# Swaps in an antibody Fv against a putative pterin-4-alpha-carbinolamine dehydratase

The target is a putative pterin-4-alpha-carbinolamine dehydratase from Actinomycetota.

Target sequence: MAVLSNDQVDAALPNLPGWERAAGALRRSVKFPTFLDGIDAVRRVAEFAEEKDHHPDIDIRWRTVTFALVTHAAGGITEKDVQMAEEINRILSD

Starting Fv, numbered sequentially along each chain: VH: EVQLVESGGGLVKPGGSLKLSCAASGFTLSSHPMSWVRQTPEKRLELVAHINQDGDKKYYPDTVKGRFTISRDNAKNTLYLQMSSLKSEDTAMYYCTRGLRTTNLFIYWGQGTTLTVSS VL: DIVMTQSHKFMSTSVGDRVSITCKASQDLIGLLAWYQQRPGQSPKLLIYSAMSRDTGVPDRFTGSGSGTDFTFTISSVQAEDLAVYYCQQTLVDPRTFGGGTKLEIK

All structures and binding outcomes here are computed, not measured.

## Heavy Leu100 to Tyr and light Tyr49 to Trp

Swapping heavy Leu100 to Tyr and light Tyr49 to Trp is predicted to destabilize the complex. In the starting design, Leu100 rests against target Arg90 and Ser93, while the framework residue Tyr49 lies against target Glu87 and Arg90 and hydrogen-bonds to the glutamate. The candidate has no reliable pose. Added bulk or the lost Tyr49 hydroxyl could be responsible.

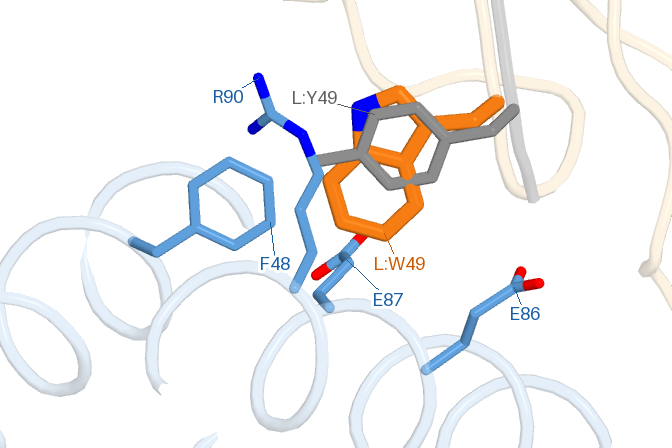
Light Tyr49 to Trp, with the old side chain gray, the new one orange, and target Phe48, Glu86, Glu87 and Arg90 blue. Here and below, any dashes link polar atoms that lie close in one sampled model; some don't hold up in repeat predictions, and the text doesn't count them.

## Light Gly31 to Arg and light Thr56 to Val

With light Gly31 to Arg and light Thr56 to Val, the predicted effect is strongly negative. Gly31 in CDR-L1 grazes target Glu79 and Gln83, and Thr56 in CDR-L2 just reaches target Arg90. Arginine might pair with the glutamate, but may simply not fit. The binding geometry is uncertain, and neither swap is isolated.

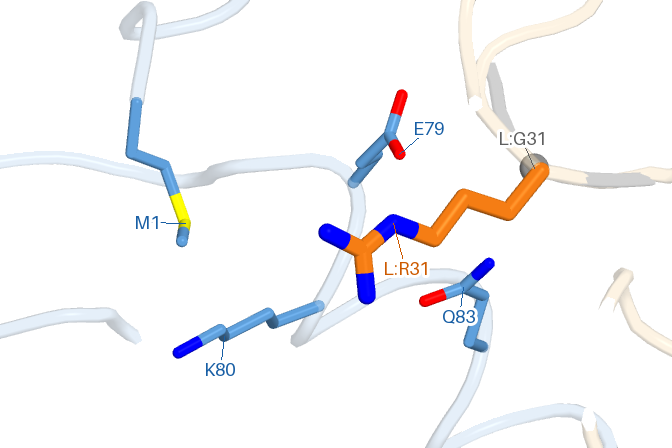
Light Gly31 to Arg, overlaid on the earlier pose, near target Glu79, Lys80 and Gln83.

## Heavy Leu105 to Gly and light Ser50 to Gln

The candidate carrying heavy Leu105 to Gly and light Ser50 to Gln is expected to be a much weaker binder. Ser50 hydrogen-bonds to target Glu86 and sits against target Gln83, which its backbone also bonds. Leu105 only brushes target Glu86 and Arg90. No dependable pose emerges, but glutamine may crowd a close fit, and glycine may loosen CDR-H3.

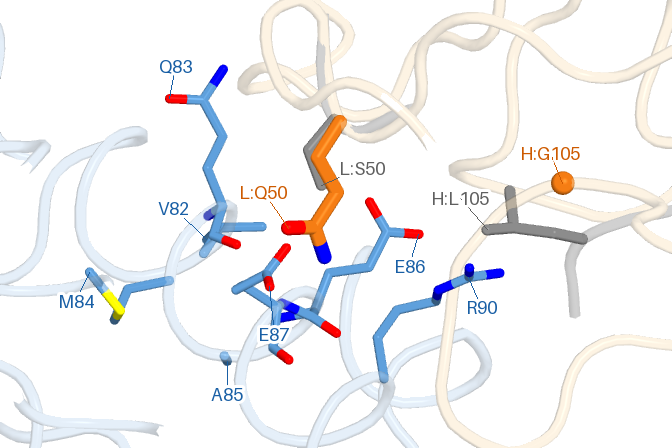
Light Ser50 to Gln and heavy Leu105 to Gly, overlaid on the earlier pose, near target Gln83, Glu86 and Arg90.

## Light Thr91 to Asp

Light Thr91 to Asp is computed to be unfavorable. This CDR-L3 threonine bonds to target Asn15 through its backbone, which aspartate could also do. The candidate cannot be placed with confidence, though a new negative charge near target Glu86 is a plausible cost.

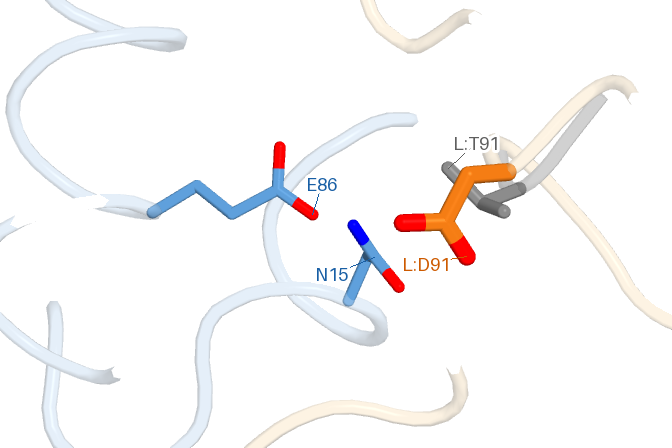
Light Thr91 to Asp, with target Asn15 and Glu86.

## Light Gly31 to Leu

On its own, light Gly31 to Leu is predicted to destabilize the complex greatly. Glycine's faint contact with target Glu79 and Gln83 gives way to an unresolved binding mode. The position probably lacks room for a large side chain, or needs a backbone shape that glycine adopts easily.

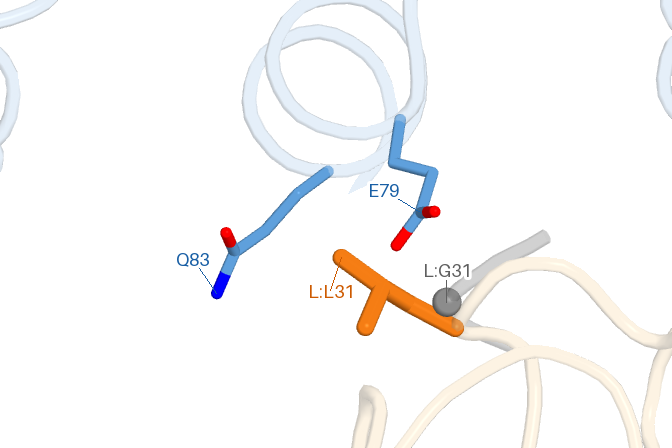
Light Gly31 to Leu, with target Glu79 and Gln83.

## Light Gly31 to Arg and light Asp55 to Thr

Pairing light Gly31 to Arg with light Asp55 to Thr is computed to be highly unfavorable. Threonine cannot reproduce the salt bridge from Asp55 to target Arg90, and position 31 again gains bulk beside target Gln83. Either could matter, and there is no trustworthy pose to inspect. The starting design remains the running best.

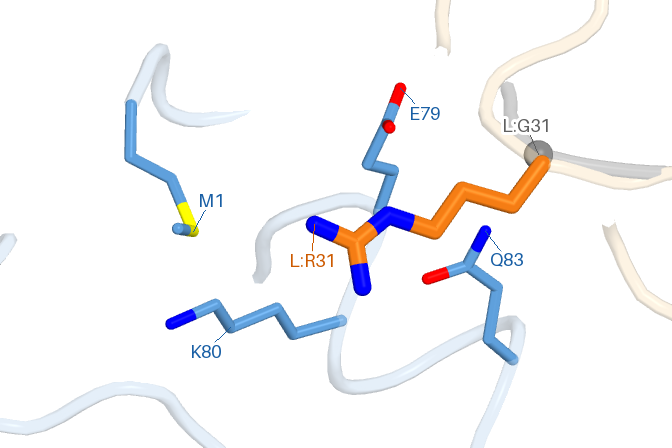
Light Gly31 to Arg, superimposed on the earlier pose, beside target Glu79, Lys80 and Gln83.

## Heavy Asn104 to Pro

Heavy Asn104 to Pro is predicted to stabilize the complex. The asparagine's hydrogen bond to target Asn15 is replaced by packing from the proline ring, and heavy Thr102 gains contact with target Pro17. Proline restricts the backbone, so it may hold CDR-H3 in a shape that suits this target loop. The candidate becomes the running best.

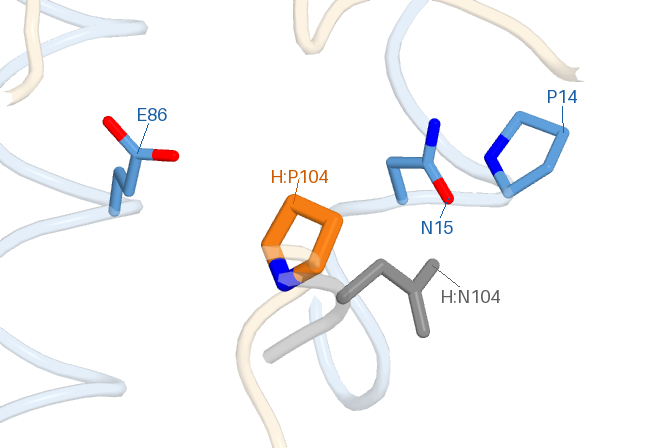
Heavy Asn104 to Pro, with target Pro14, Asn15 and Glu86.

## Heavy Thr103 to Met and light Ser50 to Tyr

For heavy Thr103 to Met with light Ser50 to Tyr, the predicted effect is strongly negative. Thr103 lies against target Asn89 and Arg90, and Ser50 engages target Gln83 and Glu86. Both replacements are larger and may push the target helix away, although the modelled placement is too uncertain to show this.

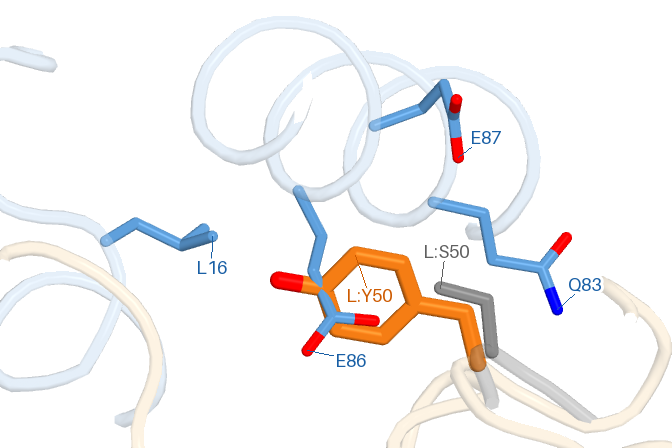
Light Ser50 to Tyr, overlaid on the earlier pose, near target Gln83, Glu86 and Glu87.

## Heavy Ile107 to Val

Heavy Ile107 to Val is computed to be about neutral. Either side chain only skims target Arg90, so the missing methyl group probably contributes little. Heavy Thr102 loses its contact with target Pro17 at no evident cost. The swap is not carried forward.

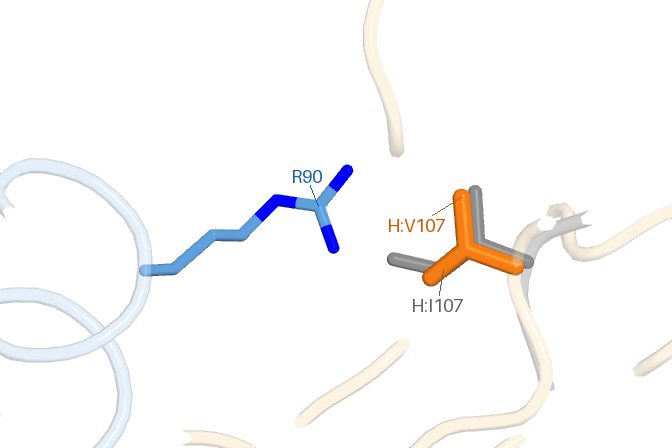
Heavy Ile107 to Val, with target Arg90.

## Light Ile30 to Gly and light Ser53 to Asp

Combining light Ile30 to Gly and light Ser53 to Asp is expected to give a far weaker binder. In the running best, Ile30 makes hydrophobic contact with target Leu4 and Val82, while Ser53 sits at the edge of target Phe48 and Lys52. The candidate finds no settled pose. Stripping away the hydrophobic side chain is a likely cause, but the aspartate may contribute.

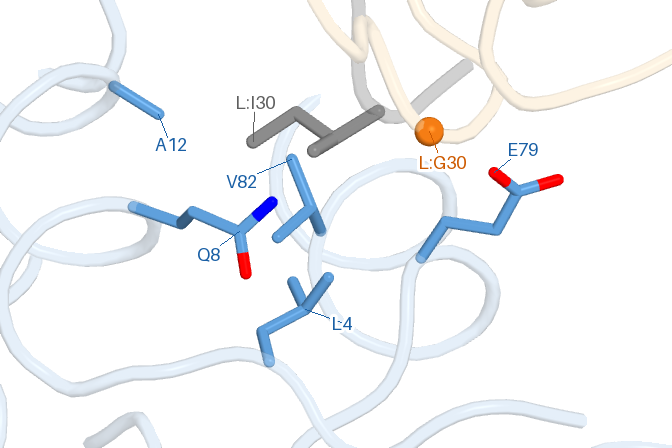
Light Ile30 to Gly, overlaid on the earlier pose, near target Leu4, Gln8 and Val82.

## Light Ser53 to Ala

Light Ser53 to Ala leaves predicted stability essentially unchanged. Alanine settles against target Phe48, light Tyr49 and Ser50 add contacts with target Glu86, and light Met52 meets target Lys52. Meanwhile heavy Thr102 loses its packing with target Pro17 and its hydrogen bond to target Ser93. The gains and losses may cancel, and the running best keeps serine.

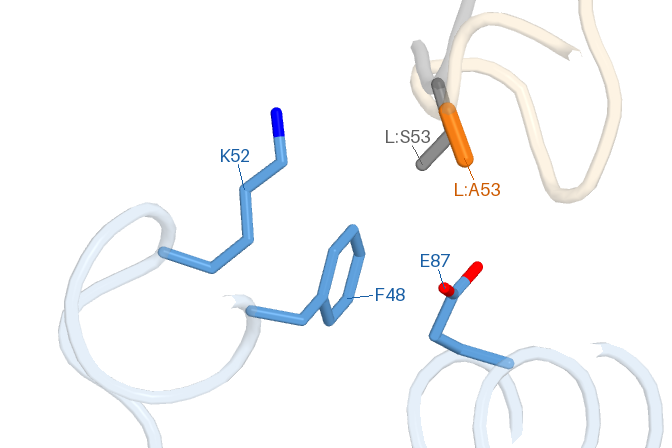
Light Ser53 to Ala, with target Phe48, Lys52 and Glu87.

## Light Asp94 to Glu

The predicted effect of light Asp94 to Glu is negligible. The charge is the same, and the longer side chain still makes only glancing contact with target Asn15. Aspartate stays.

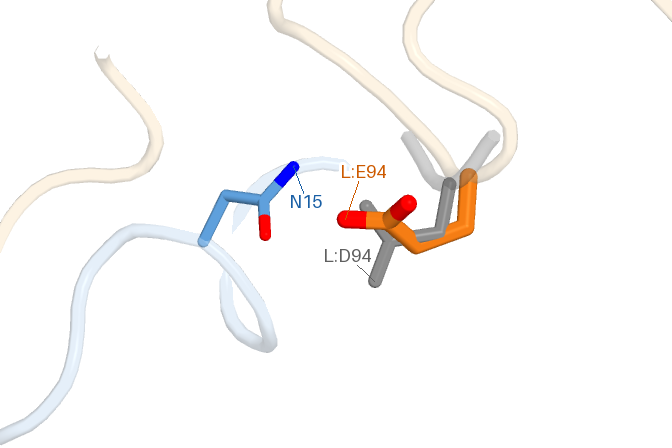
Light Asp94 to Glu, with target Asn15.

## Light Ser50 to Asn

Light Ser50 to Asn is predicted to destabilize the complex. Serine fits against target Gln83 and bonds to target Glu86, whereas asparagine yields no clear pose. Because asparagine can also form hydrogen bonds, size or geometry is the likelier problem. That reading agrees with the paired swaps that put glutamine and tyrosine here.

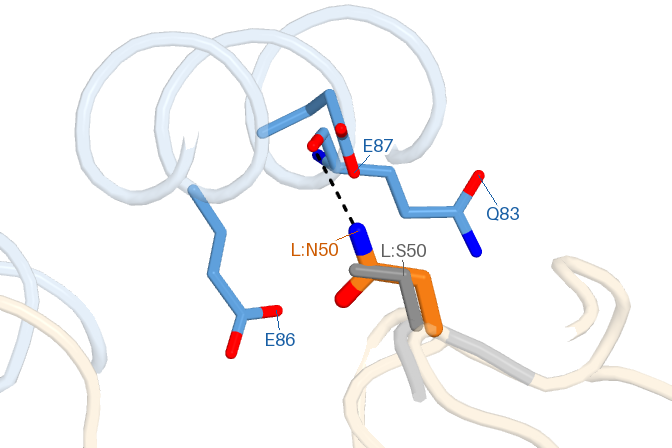
Light Ser50 to Asn, with target Gln83, Glu86 and Glu87.

## Light Ile30 to Tyr

With light Ile30 to Tyr, the candidate is expected to be a weaker binder. Its placement is doubtful, so the fate of the contacts with target Leu4 and Val82 is unknown. This patch may suit a compact aliphatic side chain better than a long aromatic one.

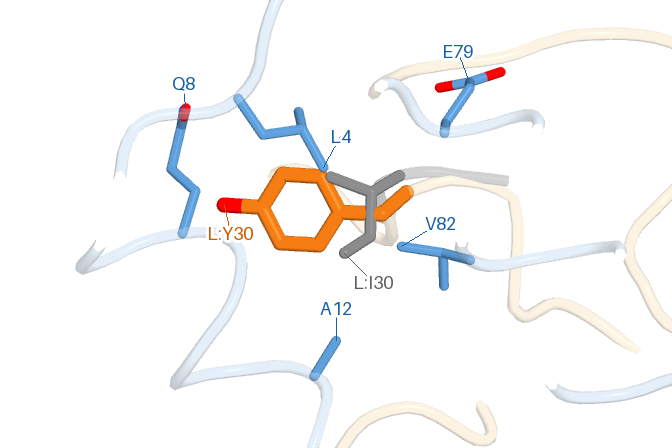
Light Ile30 to Tyr, with target Leu4, Gln8 and Val82.

## Light Leu92 to Tyr

Light Leu92 to Tyr is computed to be highly favorable. Tyrosine keeps leucine's packing against target Ala12 and its backbone hydrogen bond to target Asn15. It also covers target Ala11 and bonds to the backbone of target Gln8. The small alanines probably leave a flat stretch of helix where a ring can lie and anchor its hydroxyl.

Nearby, light Ile30 gains contact with target Gln8, and light Val93 with target Ala11. Light Thr91 loses its bond to target Asn15, and heavy Thr102 leaves target Pro17. This candidate, which retains heavy Pro104, is the new running best.

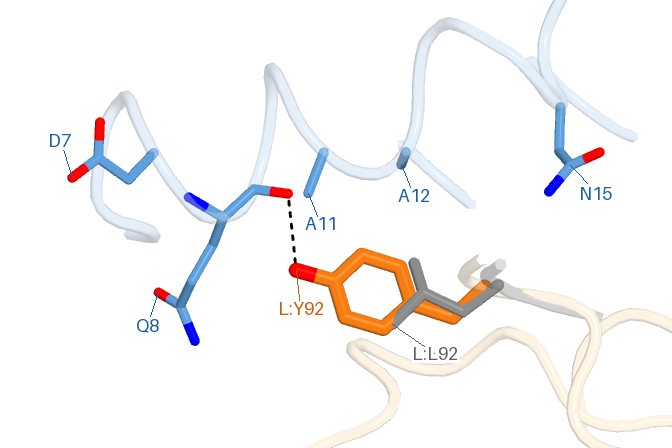
Light Leu92 to Tyr, with target Gln8, Ala11, Ala12 and Asn15.

## Heavy Pro33 to Phe

Heavy Pro33 to Phe has a negative predicted effect. Neither residue at this CDR-H1 position touches the target steadily, so the effect is probably relayed through CDR-H3. There, heavy Thr102 loses its hydrogen bonds and packing with target Asn89. New contacts from heavy Arg101, heavy Thr102 and light Thr91 to target Ser93, Pro17 and Asn15, respectively, apparently do not compensate.

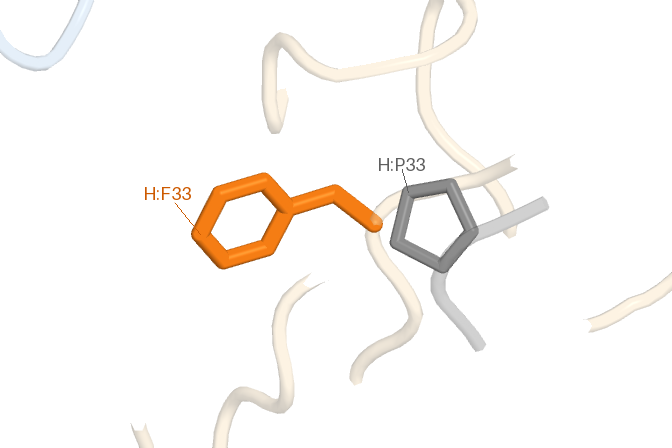
Heavy Pro33 to Phe, with no target residue close enough to draw.

## Heavy Leu105 to Tyr and light Ile30 to Val

The candidate with heavy Leu105 to Tyr and light Ile30 to Val is expected to be a stronger binder. Where leucine hardly reaches the target, Tyr105 lies against target Glu86 and hydrogen-bonds to target Arg90. The shorter Val30 keeps target Leu4 but gives up target Gln8 and Val82.

CDR-H3 also adjusts. Heavy Pro104 meets target Glu86, and heavy Thr102 regains target Pro17 while its backbone bond moves from target Asn89 to Ser93. Heavy Thr103 loses contact with target Asn89. The tyrosine's new contacts offer an explanation, but neither swap is tested alone. Both enter the running best.

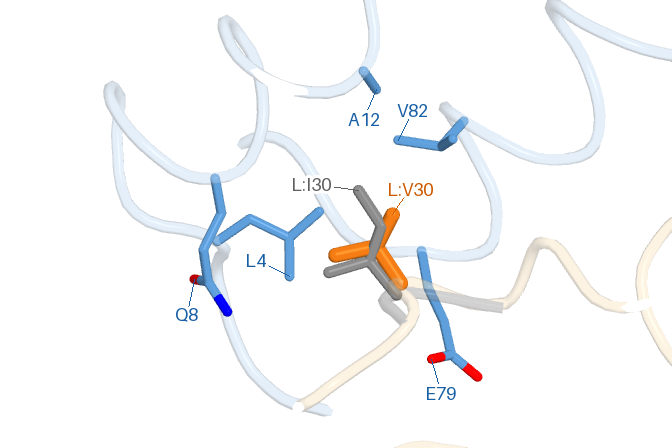
Light Ile30 to Val, with target Leu4, Gln8 and Val82.

## Heavy Asn104 to Pro and Leu105 to Tyr, light Ile30 to Val and Leu92 to Tyr

The overall best carries these four swaps. Its interface is modelled confidently, and it is expected to be a much stronger binder than the starting design.

Final sequence: VH: EVQLVESGGGLVKPGGSLKLSCAASGFTLSSHPMSWVRQTPEKRLELVAHINQDGDKKYYPDTVKGRFTISRDNAKNTLYLQMSSLKSEDTAMYYCTRGLRTTPYFIYWGQGTTLTVSS VL: DIVMTQSHKFMSTSVGDRVSITCKASQDLVGLLAWYQQRPGQSPKLLIYSAMSRDTGVPDRFTGSGSGTDFTFTISSVQAEDLAVYYCQQTYVDPRTFGGGTKLEIK

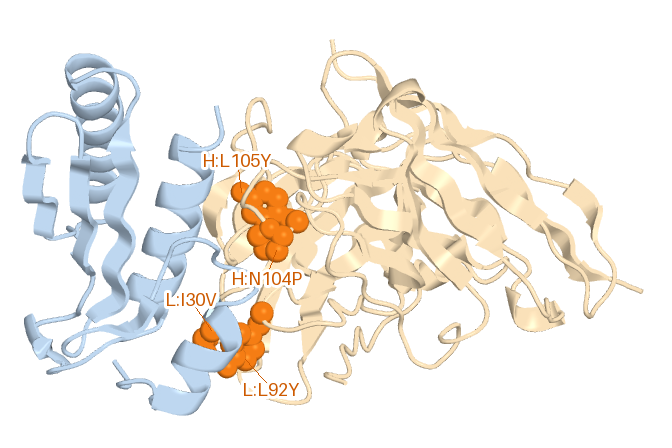
The whole final complex, with the target pale blue, the binder pale orange, and side chains that differ from the start as orange spheres.

## What the predictions favor

Along the target's Gln8 to Asn15 stretch, the predictions favor tyrosine at light 92, covering the alanines, and proline at heavy 104, against target Asn15. A branched aliphatic residue at light 30 suits target Leu4.

Along the target's Gln83 to Arg90 helix, they favor very small residues at the closest approaches: glycine at light 31 and serine at light 50. In the final model, target Arg90 is held by a salt bridge from light Asp55 and by the hydroxyls of light Tyr49, light Thr56 and heavy Tyr105, with heavy Leu100 and Thr103 packed alongside. Heavy Thr102 bonds to target Asn89 and Ser93. Support for these last positions comes from contacts and paired swaps, so their individual worth is less certain.

The predictions disfavor bulk at light 31 or 50, aspartate at light 91, tyrosine at light 30 and phenylalanine at heavy 33. Conservative swaps at the rim, at heavy 107, light 53 and light 94, make little predicted difference.